# Mutations at an antibody's interface with a Xanthomonas hemagglutinin repeat-containing protein

The target is a hemagglutinin repeat-containing protein from Xanthomonas; the sequence shown may be one domain of it.

Target sequence: GKTRVSTTTTTQTIDQQALTAGGNLILSAGNDVNLVAAKLDAGKGLGVSAGNDINASTLTTVDTSDVLETRKRFRQTTSTSDETVHGTEFSAGGNLAMQAGNDITLTAASAATKEGSITLAAGNDVNLLAASE

Starting antibody, heavy and light variable domains: VH: QVQLKQSGPGLVAPSQSLSITCTVSGFFLFMYIFSWVRQPPGKGLEWLGVIDLNENEYYNSALKSRLTISKDNSKSQVFLKMNSLQSEDTARYYCASRLQYPPNTAYWGQGTSVTVSA VL: DVLMTQSPLSLPVSLGDQASISCRSSQSLVDSDGDSDLEWYLQKPGQSPKLLIYKASNRASGVPNRFSGSGSGTDFTLKISRVEAEDLGVYYCFQHLYYPYTFGGGTKLEIK

Here is the predicted structure of the unmutated complex.
């Protein structure tokens, strides 16, 4: 499969997008890599590097449903509101590696590899956070 | 800690081929750009070529017909092959690596001394 | 190929002196982001080269602040505000904007 490389000198933000590569998938930034409810899928290695921070954050969606029930002798509208938290998903066929000069912060993220290791290296902190609902 | 350890022959007969292996430890090879550089005795540094993140290879113009750079991500190894060596190819050969970003650190192997003599 | 010309070829100094080394490229080294793709390396006797400056003016990790780089485009300068014994060796500029990448010829910083 084909390798896909996405680099920038400053900050790279992937917002609600899916990036797929049949080979390696590599994201690199001079400052920060920010992933907002992103889906990253590499057929082989998946690598992320940043000079400062790697942040994977969530998106909360709210679904509102109005249901009109019409029956004999009455009519009723019911409104409901559902919140769903969407985190960033990392999937690799091989090794999955993240390297940040300062912090790696993953909020409600999932990471999986088929045949490899998952390695996170930060100059300061690695923060693995659950979502608040 | 990223480390680059080089291996290969020190003495090569004229017109034969040189193969040098650069073995990387500390991080996964697929995320790094790799270059080869040589230095003849008493002379300056000469860039030989690079293999980038997309595995495209670029070479020194004068030497490109004799050079091959390749890598094996599963073995964490980068290779330099040079054909048809002559006495002027006597030099210390270095591998070097870096991330595309951030570019604030470069890692160098210890170098491989290669002498071409009859 | 981009020609990299360094001057002087040899720079004798006394410890504590300021040193200034020049590098000129035959083409502009300004990339699409507006940065100059010019690096400075120091090679001490018997050692591998070590990165000092990247993007013309940024110190690499662990490099003392007595080293400073300046310049843009085609004219670049490396300055050492107070030369120490550990600074002796050969300094190379290196461009990595155009293939093939090229080194300057080197400047030897030496005592007296």
């Amino acid at each position: 499969g084909k390798t896909r490389v996405s680099t920038t000198t400053t900050t790279q933000t992937i917002d609600q997008q899916a990036l797929t590569a049949g080979g390696n998938l590599i994201l690199s930034a001079g400052n920060d890599v920010n992933l907002v409810a992103a889906k990253l899928d590499a057929g082989k290695g998946l690598g992320v590097s940043a000079g400062n921070d790697i942040n994977a954050s969530t998106l909360t969606t709210v679904d509102t449903s109005d249901v009109l029930e019409t029956r004999k002798r009455f009519r009723q509208t019911t409104s409901t509101s559902d919140e769903t938290v969407h985190g960033t998903e990392f999937s690799a066929g091989g090794n999955l590696a993240m390297q940040a000069g300062n912090d790696i912060t993953l909020t409600a993220a999932s990471a999986a590899t088929k045949e490899g290791s998952i390695t996170l290296a930060a100059g300061n902190d690695v923060n693995l956070l659950a979502a608040s609902e | 800690q990223v480390q680059l350890k080089q291996s290969g022959p020190g003495l090569v007969a004229p017109s034969q081929s040189l193969s040098i292996t650069c073995t990387v430890s500390g991080f996964f090879l697929f995320m790094y750009i790799f270059s080869w550089v040589r230095q003849p005795p008493g002379k300056g540094l000469e860039w030989l070529g690079v293999i980038d993140l997309n595995e495209n290879e670029y070479y020194n113009s004068a030497l490109k017909s004799r050079l091959t750079i390749s890598k094996d991500n599963s073995k964490s190894q980068v290779f330099l092959k040079m054909n048809s060596l002559q006495s002027e190819d006597t030099a210390r050969y270095y591998c070097a690596s870096r991330l595309q970003y951030p570019p604030n650190t470069a890692y160098w192997g210890q170098g491989t001394s290669v002498t071409v003599s009859a | 190929d981009v020609l990299m010309t360094q001057s002087p070829l040899s720079l004798p100094v006394s410890l504590g002196d300021q040193a200034s080394i020049s590098c000129r490229s035959s083409q502009s080294l300004v990339d699409s982001d507006g940065d100059s793709d010019l690096e400075w390396y120091l090679q001490k006797p018997g050692q591998s080269p070590k990165l000092l400056i990247y993007k013309a003016s940024n110190r690499a990790s662990g490099v003392p602040n007595r080293f400073s780089g300046s310049g843009s485009g085609t004219d670049f300068t490396l300055k050492i505000s107070r030369v120490e014994a550990e600074d002796l060796g050969v300094y190379y500029c290196f461009q990595h904007l155009y293939y093939p990448y090229t080194f300057g010829g080197g400047t030897k910083l030496e005592i007296k």

The structures and outcomes below are all computed: each effect is read from a structure prediction model's score for the interface, and no experiment has confirmed any of them.

## 1. H:Leu99 to Phe

The starting antibody is the first reference. Prefixes H: and L: mark its heavy and light chains, each numbered sequentially; residues without a prefix belong to the target. The first candidate carries one mutation, H:Leu99 to Phe, in CDR-H3. The leucine rests against the target's Ser49.

This candidate ranks lower, so the reference keeps its leucine. Phe99 leaves Ser49 and sits against Gln99 of the target instead. Perhaps the larger aromatic ring is harder to accommodate here than leucine.

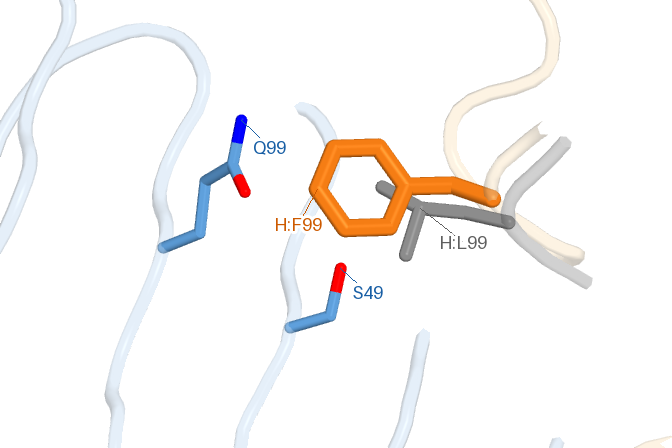
H:Leu99 to Phe, with the old side chain in gray, the new one in orange and the target's Ser49 and Gln99 in blue. Dashes in these pictures mark polar contacts in a single prediction; the text counts only contacts that most of the models share.

## 2. H:Phe28 to Gln, H:Gln100 to His and L:Asp33 to Asn

Three mutations arrive together, one each in CDR-H1, CDR-H3 and CDR-L1. In the reference, H:Phe28 lies against the target's Asn95 and Ala97, H:Gln100 has only marginal contact with Thr7, and L:Asp33 touches Thr9.

Predicted affinity is about level, and the reference is unchanged. Gln28 keeps both neighbors and adds a hydrogen bond to Asn95, His100 gains one to Thr7, and L:Asn33 stays on Thr9. Meanwhile H:Leu99 loses Ser49 and H:Tyr101 loses Thr8. The new polar contacts may simply be offset by those losses.

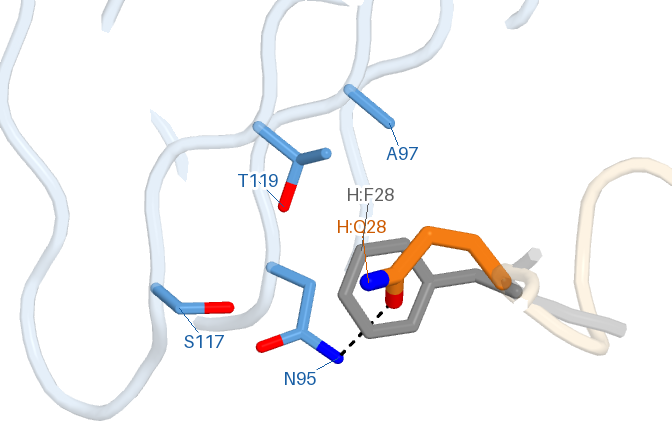
H:Phe28 to Gln, near the target's Asn95, Ala97, Ser117 and Thr119.

## 3. H:Phe28 to Pro

The same CDR-H1 position changes alone, from phenylalanine to proline. As before, the phenylalanine being replaced touches the target's Asn95 and Ala97.

By the model, this candidate is more likely to bind, and Pro28 enters the reference. The proline touches Ala97 but not Asn95, while H:Met31 picks up a contact with Ala97. Proline's rigidity may suit this part of the loop better than a large aromatic side chain.

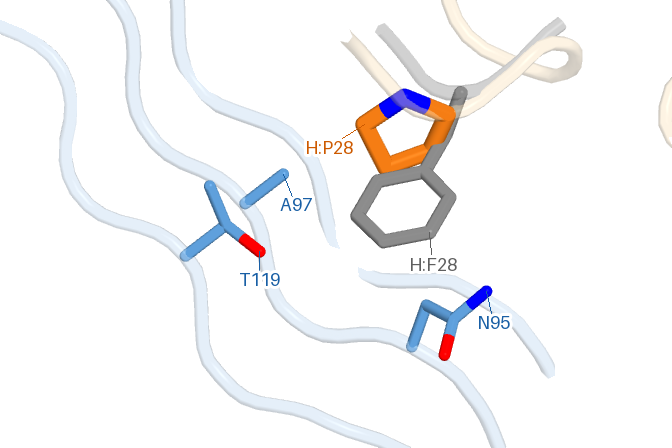
H:Phe28 to Pro, near the target's Asn95, Ala97 and Thr119.

## 4. H:Leu53 to Ala, H:Leu99 to Val and H:Tyr101 to Leu

One mutation falls in CDR-H2 and two in CDR-H3. H:Leu53 nestles against the target's Val5 and Ile26. H:Leu99 is only marginally in contact with Ser49 and Gln99. H:Tyr101 covers Thr7, Thr8, Thr9, Ser28 and Ala29, and its backbone hydrogen-bonds to Ser49.

The candidate is a far poorer predicted binder, and none of the three is kept. Ala53 retains only marginal contact, with Thr3 and Val5; Val99 has no steady partner; Leu101 touches Ser49 alone. H:Phe27 gains Thr119, which does not make up the difference. The shared loss of contact fits the drop, but the trio cannot show which mutation matters most.

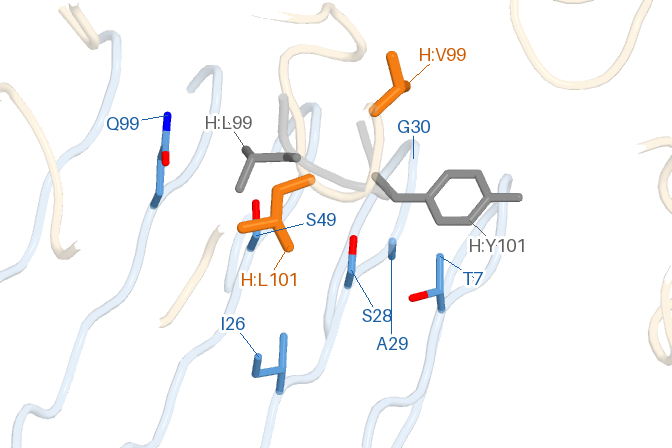
H:Tyr101 to Leu and H:Leu99 to Val, near the target's Thr7, Ile26, Ser28, Ala29, Gly30, Ser49 and Gln99.

## 5. H:Leu53 to Gly

Here the CDR-H2 position is tested by itself. The reference leucine sits against two hydrophobic target residues, Val5 and Ile26.

Removing it is predicted to weaken binding greatly, and H:Leu53 stays. The model cannot place Gly53 against the target with confidence. Glycine has no side chain to offer Val5 and Ile26, a likely reason for the fall.

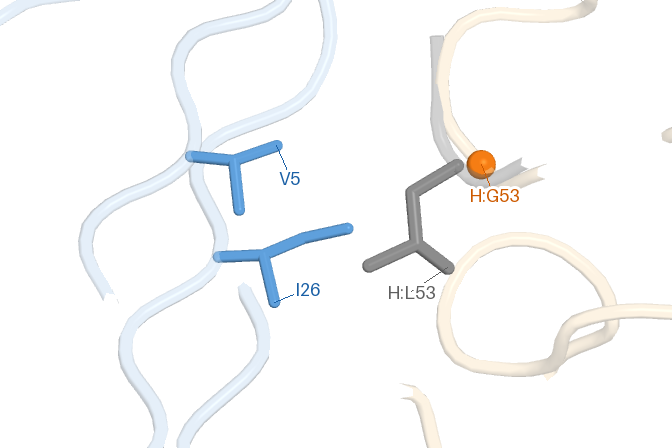
H:Leu53 to Gly, near the target's Val5 and Ile26.

## 6. H:Thr105 to Val, H:Ala106 to Leu and L:Val30 to Leu

Two of these mutations lie late in CDR-H3 and one in CDR-L1. None of the three original residues has a steady contact with the target.

This combination ranks higher, and all three mutations join the reference. The new residues do not touch the target either. Changes appear elsewhere: H:Phe27 reaches Thr119, H:Pro28 reaches Asn95, and the backbone of H:Tyr101 adds a hydrogen bond to Ser28. An indirect effect through the antibody's own packing is possible, but the credit cannot be divided among the three.

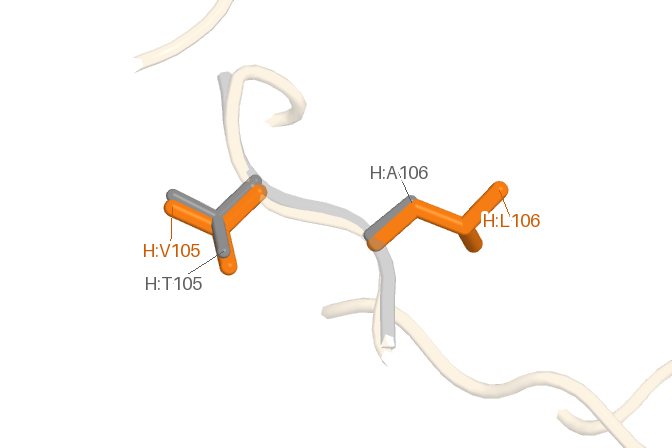
H:Thr105 to Val and H:Ala106 to Leu, with no target residue close enough to be drawn.

## 7. H:Phe30 to Met, H:Leu53 to Ile and H:Tyr101 to Leu

This candidate changes one residue in each heavy-chain CDR. H:Phe30 contacts the target's Asn24, Ile26, Gly45, Leu46 and Gly47. H:Leu53 still covers Val5 and Ile26. H:Tyr101 spans Thr7, Thr8, Thr9, Ser28, Ala29 and Gly30, with backbone hydrogen bonds to Ser28 and Ser49.

Predicted affinity falls sharply, and the reference stands. None of the three new residues is confidently positioned against the target. All three remain hydrophobic, so hydrophobicity alone does not seem to be enough, though the individual contributions stay hidden.

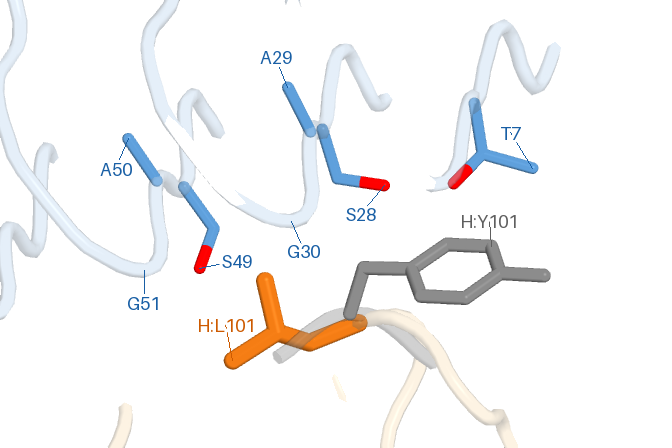
H:Tyr101 to Leu, near the target's Thr7, Ser28, Ala29, Gly30, Ser49, Ala50 and Gly51.

## 8. H:Tyr32 to Leu, H:Asn54 to Gln and H:Tyr101 to His

The mutations sit in CDR-H1, CDR-H2 and CDR-H3. H:Tyr32 hydrogen-bonds to the target's Gln99, H:Asn54 grazes Thr3 and Val5, and H:Tyr101 makes the broad set of contacts just described.

The model sees essentially no difference, and the reference is not updated. Leu32 has no steady contact, while Gln54 settles on Val5. His101 loses Thr7 but keeps the other contacts and both backbone hydrogen bonds. H:Phe27 lets go of Ala97, Met98 and Thr119. Histidine, like tyrosine, is aromatic and polar, which may help it stand in.

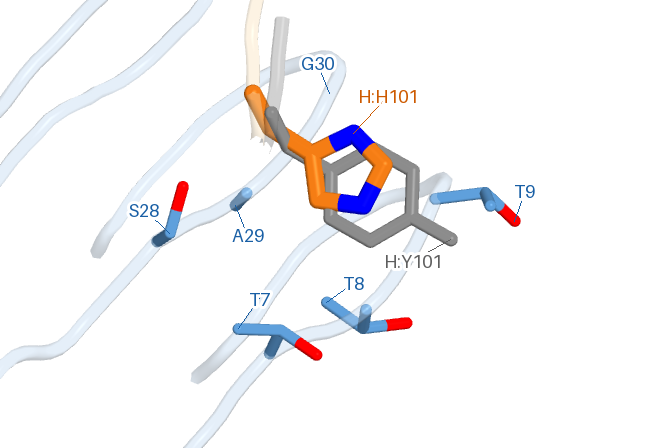
H:Tyr101 to His, near the target's Thr7, Thr8, Thr9, Ser28, Ala29 and Gly30.

## 9. H:Phe34 to Val

This CDR-H1 mutation replaces a residue with no steady target contact.

The valine version is a better predicted binder, and Val34 is carried forward. It does not touch the target either. Nearby, H:Met31 gains Ile26 but gives up Ala97, H:Tyr32 loses its hydrogen bond to Gln99, and H:Leu99 leaves Ser49. These contacts do not explain the gain; the smaller side chain may act within the antibody itself.

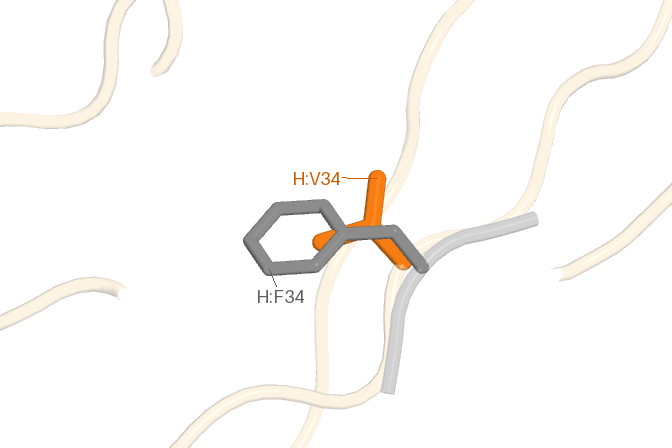
H:Phe34 to Val, with no target residue close enough to be drawn.

## 10. H:Phe30 to Leu

H:Phe30 now changes alone. In the current reference it touches the target's Asn24, Ile26, Gly45, Leu46, Gly47 and Asn95.

With leucine, the candidate is less likely to bind, by the model, and Phe30 remains. Leu30 keeps the first four contacts but loses Gly47 and Asn95. H:Tyr101 also loses Thr7 and its backbone bond to Ser28, despite a few new contacts from other CDR-H1 residues. Leucine is hydrophobic but lacks the broad aromatic ring, which probably matters here.

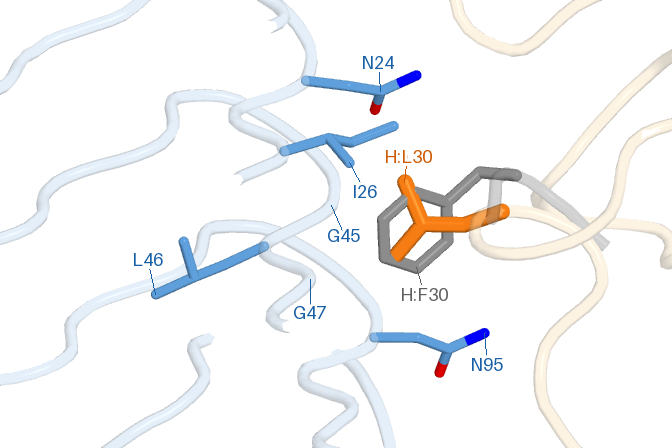
H:Phe30 to Leu, near the target's Asn24, Ile26, Gly45, Leu46, Gly47 and Asn95.

## 11. H:Tyr101 to Ser

In CDR-H3, the broad tyrosine gives way to a small serine. The tyrosine covers the target's Thr7 through Thr9 and Ser28 through Gly30, with backbone hydrogen bonds to Ser28 and Ser49.

The two are predicted to bind about equally well, so the reference keeps Tyr101. Ser101 touches Ser28 and Ala29, its side chain hydrogen-bonds to the backbone of Thr8 and Gly30, and its own backbone still bonds to Ser49. H:Leu99 regains Ser49, and H:Gln100 bonds to Thr7. New polar contacts may compensate for the lost ring.

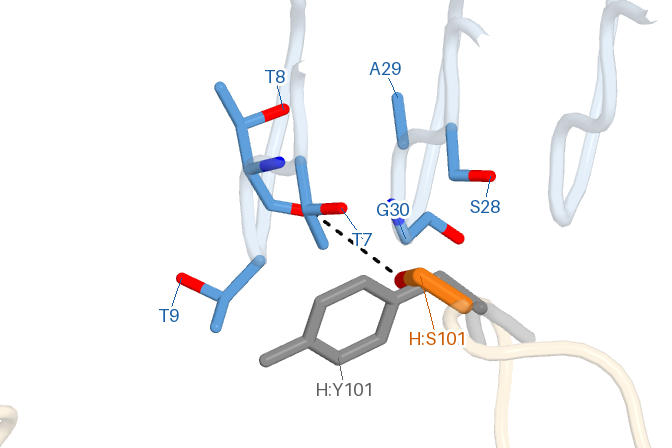
H:Tyr101 to Ser, near the target's Thr7, Thr8, Thr9, Ser28, Ala29 and Gly30.

## 12. H:Leu53 to Arg

This mutation puts a long, charged side chain in CDR-H2, where leucine meets the target's Val5 and Ile26.

It is predicted to weaken binding, and Leu53 is retained. Arg53 still touches Ile26 and hydrogen-bonds to Ser28, but loses Val5. H:Met31 also loses Val48, and H:Tyr101 loses Thr8 and its backbone bond to Ser28. A positive charge is probably a poor match for this hydrophobic spot.

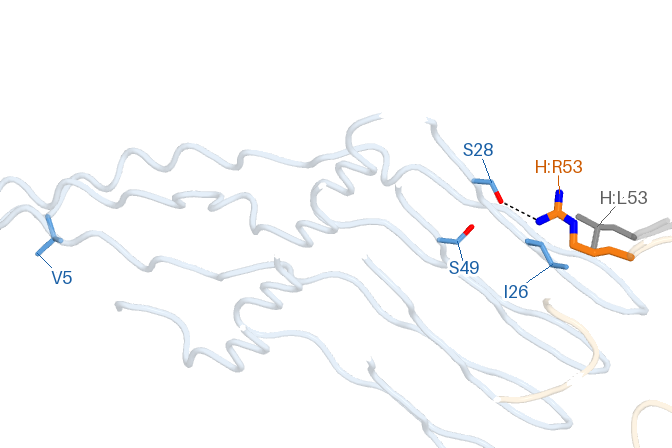
H:Leu53 to Arg, near the target's Val5, Ile26, Ser28 and Ser49.

## 13. H:Phe30 to Trp

One aromatic residue replaces another in CDR-H1. Phe30 has the same six target neighbors as before, from Asn24 to Asn95.

The tryptophan candidate ranks far lower, and the reference holds. Trp30 touches all six residues, yet H:Pro28 loses Asn95, and both H:Met31 and H:Leu53 lose Ile26. Tryptophan's extra bulk may disturb its neighbors.

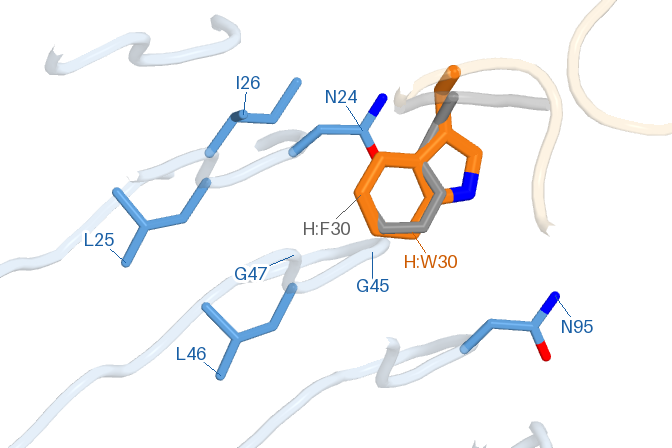
H:Phe30 to Trp, near the target's Asn24, Leu25, Ile26, Gly45, Leu46, Gly47 and Asn95.

## 14. H:Pro28 to Leu

The proline in CDR-H1, which touches the target's Asn95 and Ala97, becomes leucine.

Predicted affinity drops by a large margin, and Pro28 stays. Leu28 holds Asn95 but not Ala97, and neighboring H:Phe27 loses Ala97, Met98 and Thr119. Losing proline's rigidity may unsettle this stretch of the loop.

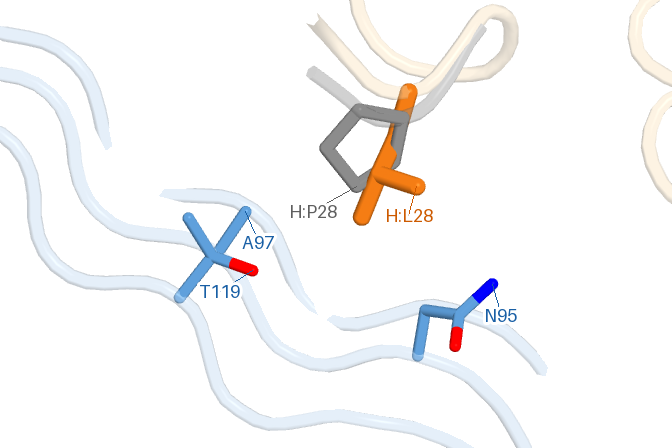
H:Pro28 to Leu, near the target's Asn95, Ala97 and Thr119.

## 15. H:Phe30 to Met

Methionine now replaces H:Phe30 without companions. The phenylalanine's six target contacts are those listed for the leucine mutation.

The result is a much poorer predicted binder, and the reference is unaltered. Met30 keeps Asn24, Gly45 and Leu46 but loses Ile26, Gly47 and Asn95. A flexible, non-aromatic chain seems unable to replace the ring.

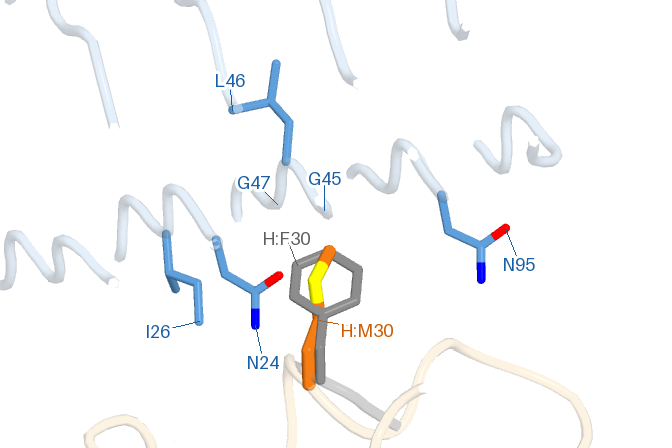
H:Phe30 to Met, near the target's Asn24, Ile26, Gly45, Leu46, Gly47 and Asn95.

## 16. H:Met31 to Gln

Next door in CDR-H1, H:Met31 rests against the target's Ile26, Gly47 and Val48. The mutation gives it a polar side chain of similar length.

By the model, binding becomes far less likely, and Met31 is kept. Gln31 has no confidently predicted position at the interface. Its polar group probably suits hydrophobic Ile26 and Val48 poorly.

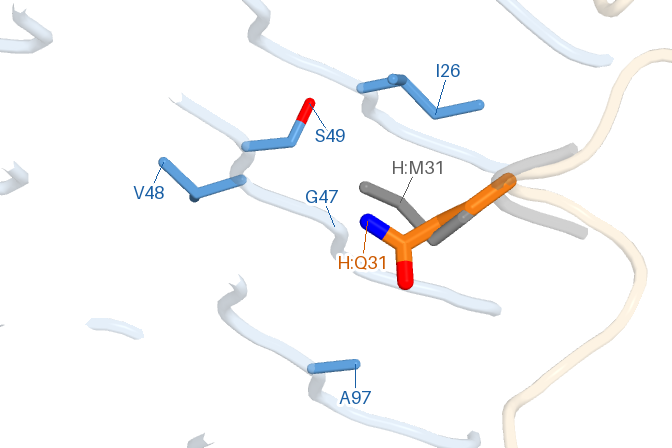
H:Met31 to Gln, near the target's Ile26, Gly47, Val48, Ser49 and Ala97.

## The resulting design

The best design is the reference standing after the valine mutation at H:34. It differs from the start by H:Phe28 to Pro, H:Phe34 to Val, H:Thr105 to Val, H:Ala106 to Leu and L:Val30 to Leu, and it ranks far higher than the start.

Final antibody, heavy and light variable domains: VH: QVQLKQSGPGLVAPSQSLSITCTVSGFPLFMYIVSWVRQPPGKGLEWLGVIDLNENEYYNSALKSRLTISKDNSKSQVFLKMNSLQSEDTARYYCASRLQYPPNVLYWGQGTSVTVSA VL: DVLMTQSPLSLPVSLGDQASISCRSSQSLLDSDGDSDLEWYLQKPGQSPKLLIYKASNRASGVPNRFSGSGSGTDFTLKISRVEAEDLGVYYCFQHLYYPYTFGGGTKLEIK

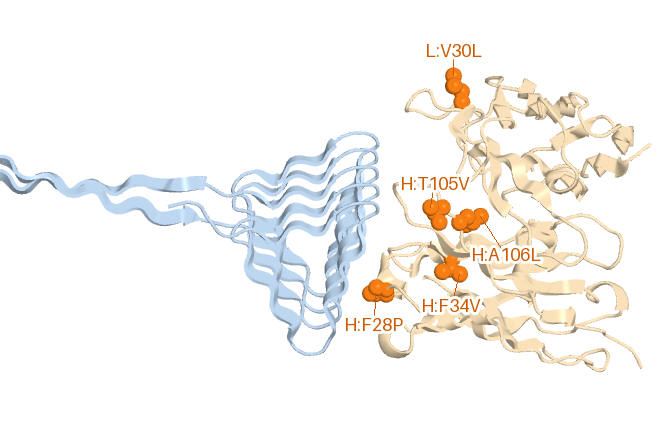
The whole final complex, with the target in pale blue, the antibody in pale orange and the side chains that differ from the start as orange spheres.

## What this target wants from a binder

The predictions favor a hydrophobic CDR-H1 and CDR-H2 surface with closely matched shapes. At H:30 they favor phenylalanine: leucine, methionine and tryptophan all rank lower alone, so both an aromatic ring and moderate size seem to matter. At H:31 they favor methionine over polar glutamine. At H:53, leucine suits Val5 and Ile26; glycine and arginine each do worse alone, while alanine and isoleucine appear only in poor combinations.

At H:28, proline is favored over phenylalanine and leucine. Glutamine there was tried only in a group, against the phenylalanine version, and made little difference.

CDR-H3 is more mixed. H:Tyr101 makes many contacts, but serine alone performs about as well, and histidine is tolerated within a group. Leucine there appears only in two poor combinations, so caution is warranted rather than a firm rule. At H:99, leucine is preferred to phenylalanine; valine's own effect is unknown.

Residues away from the target can matter too. Valine at H:34 helps by itself, and the changes at H:105, H:106 and L:30 help as a set, though the contacts do not show why. What the predictions advise against is clearest at H:30, H:31 and H:53: lost bulk, excess bulk, or polar and charged groups where the target offers a hydrophobic surface.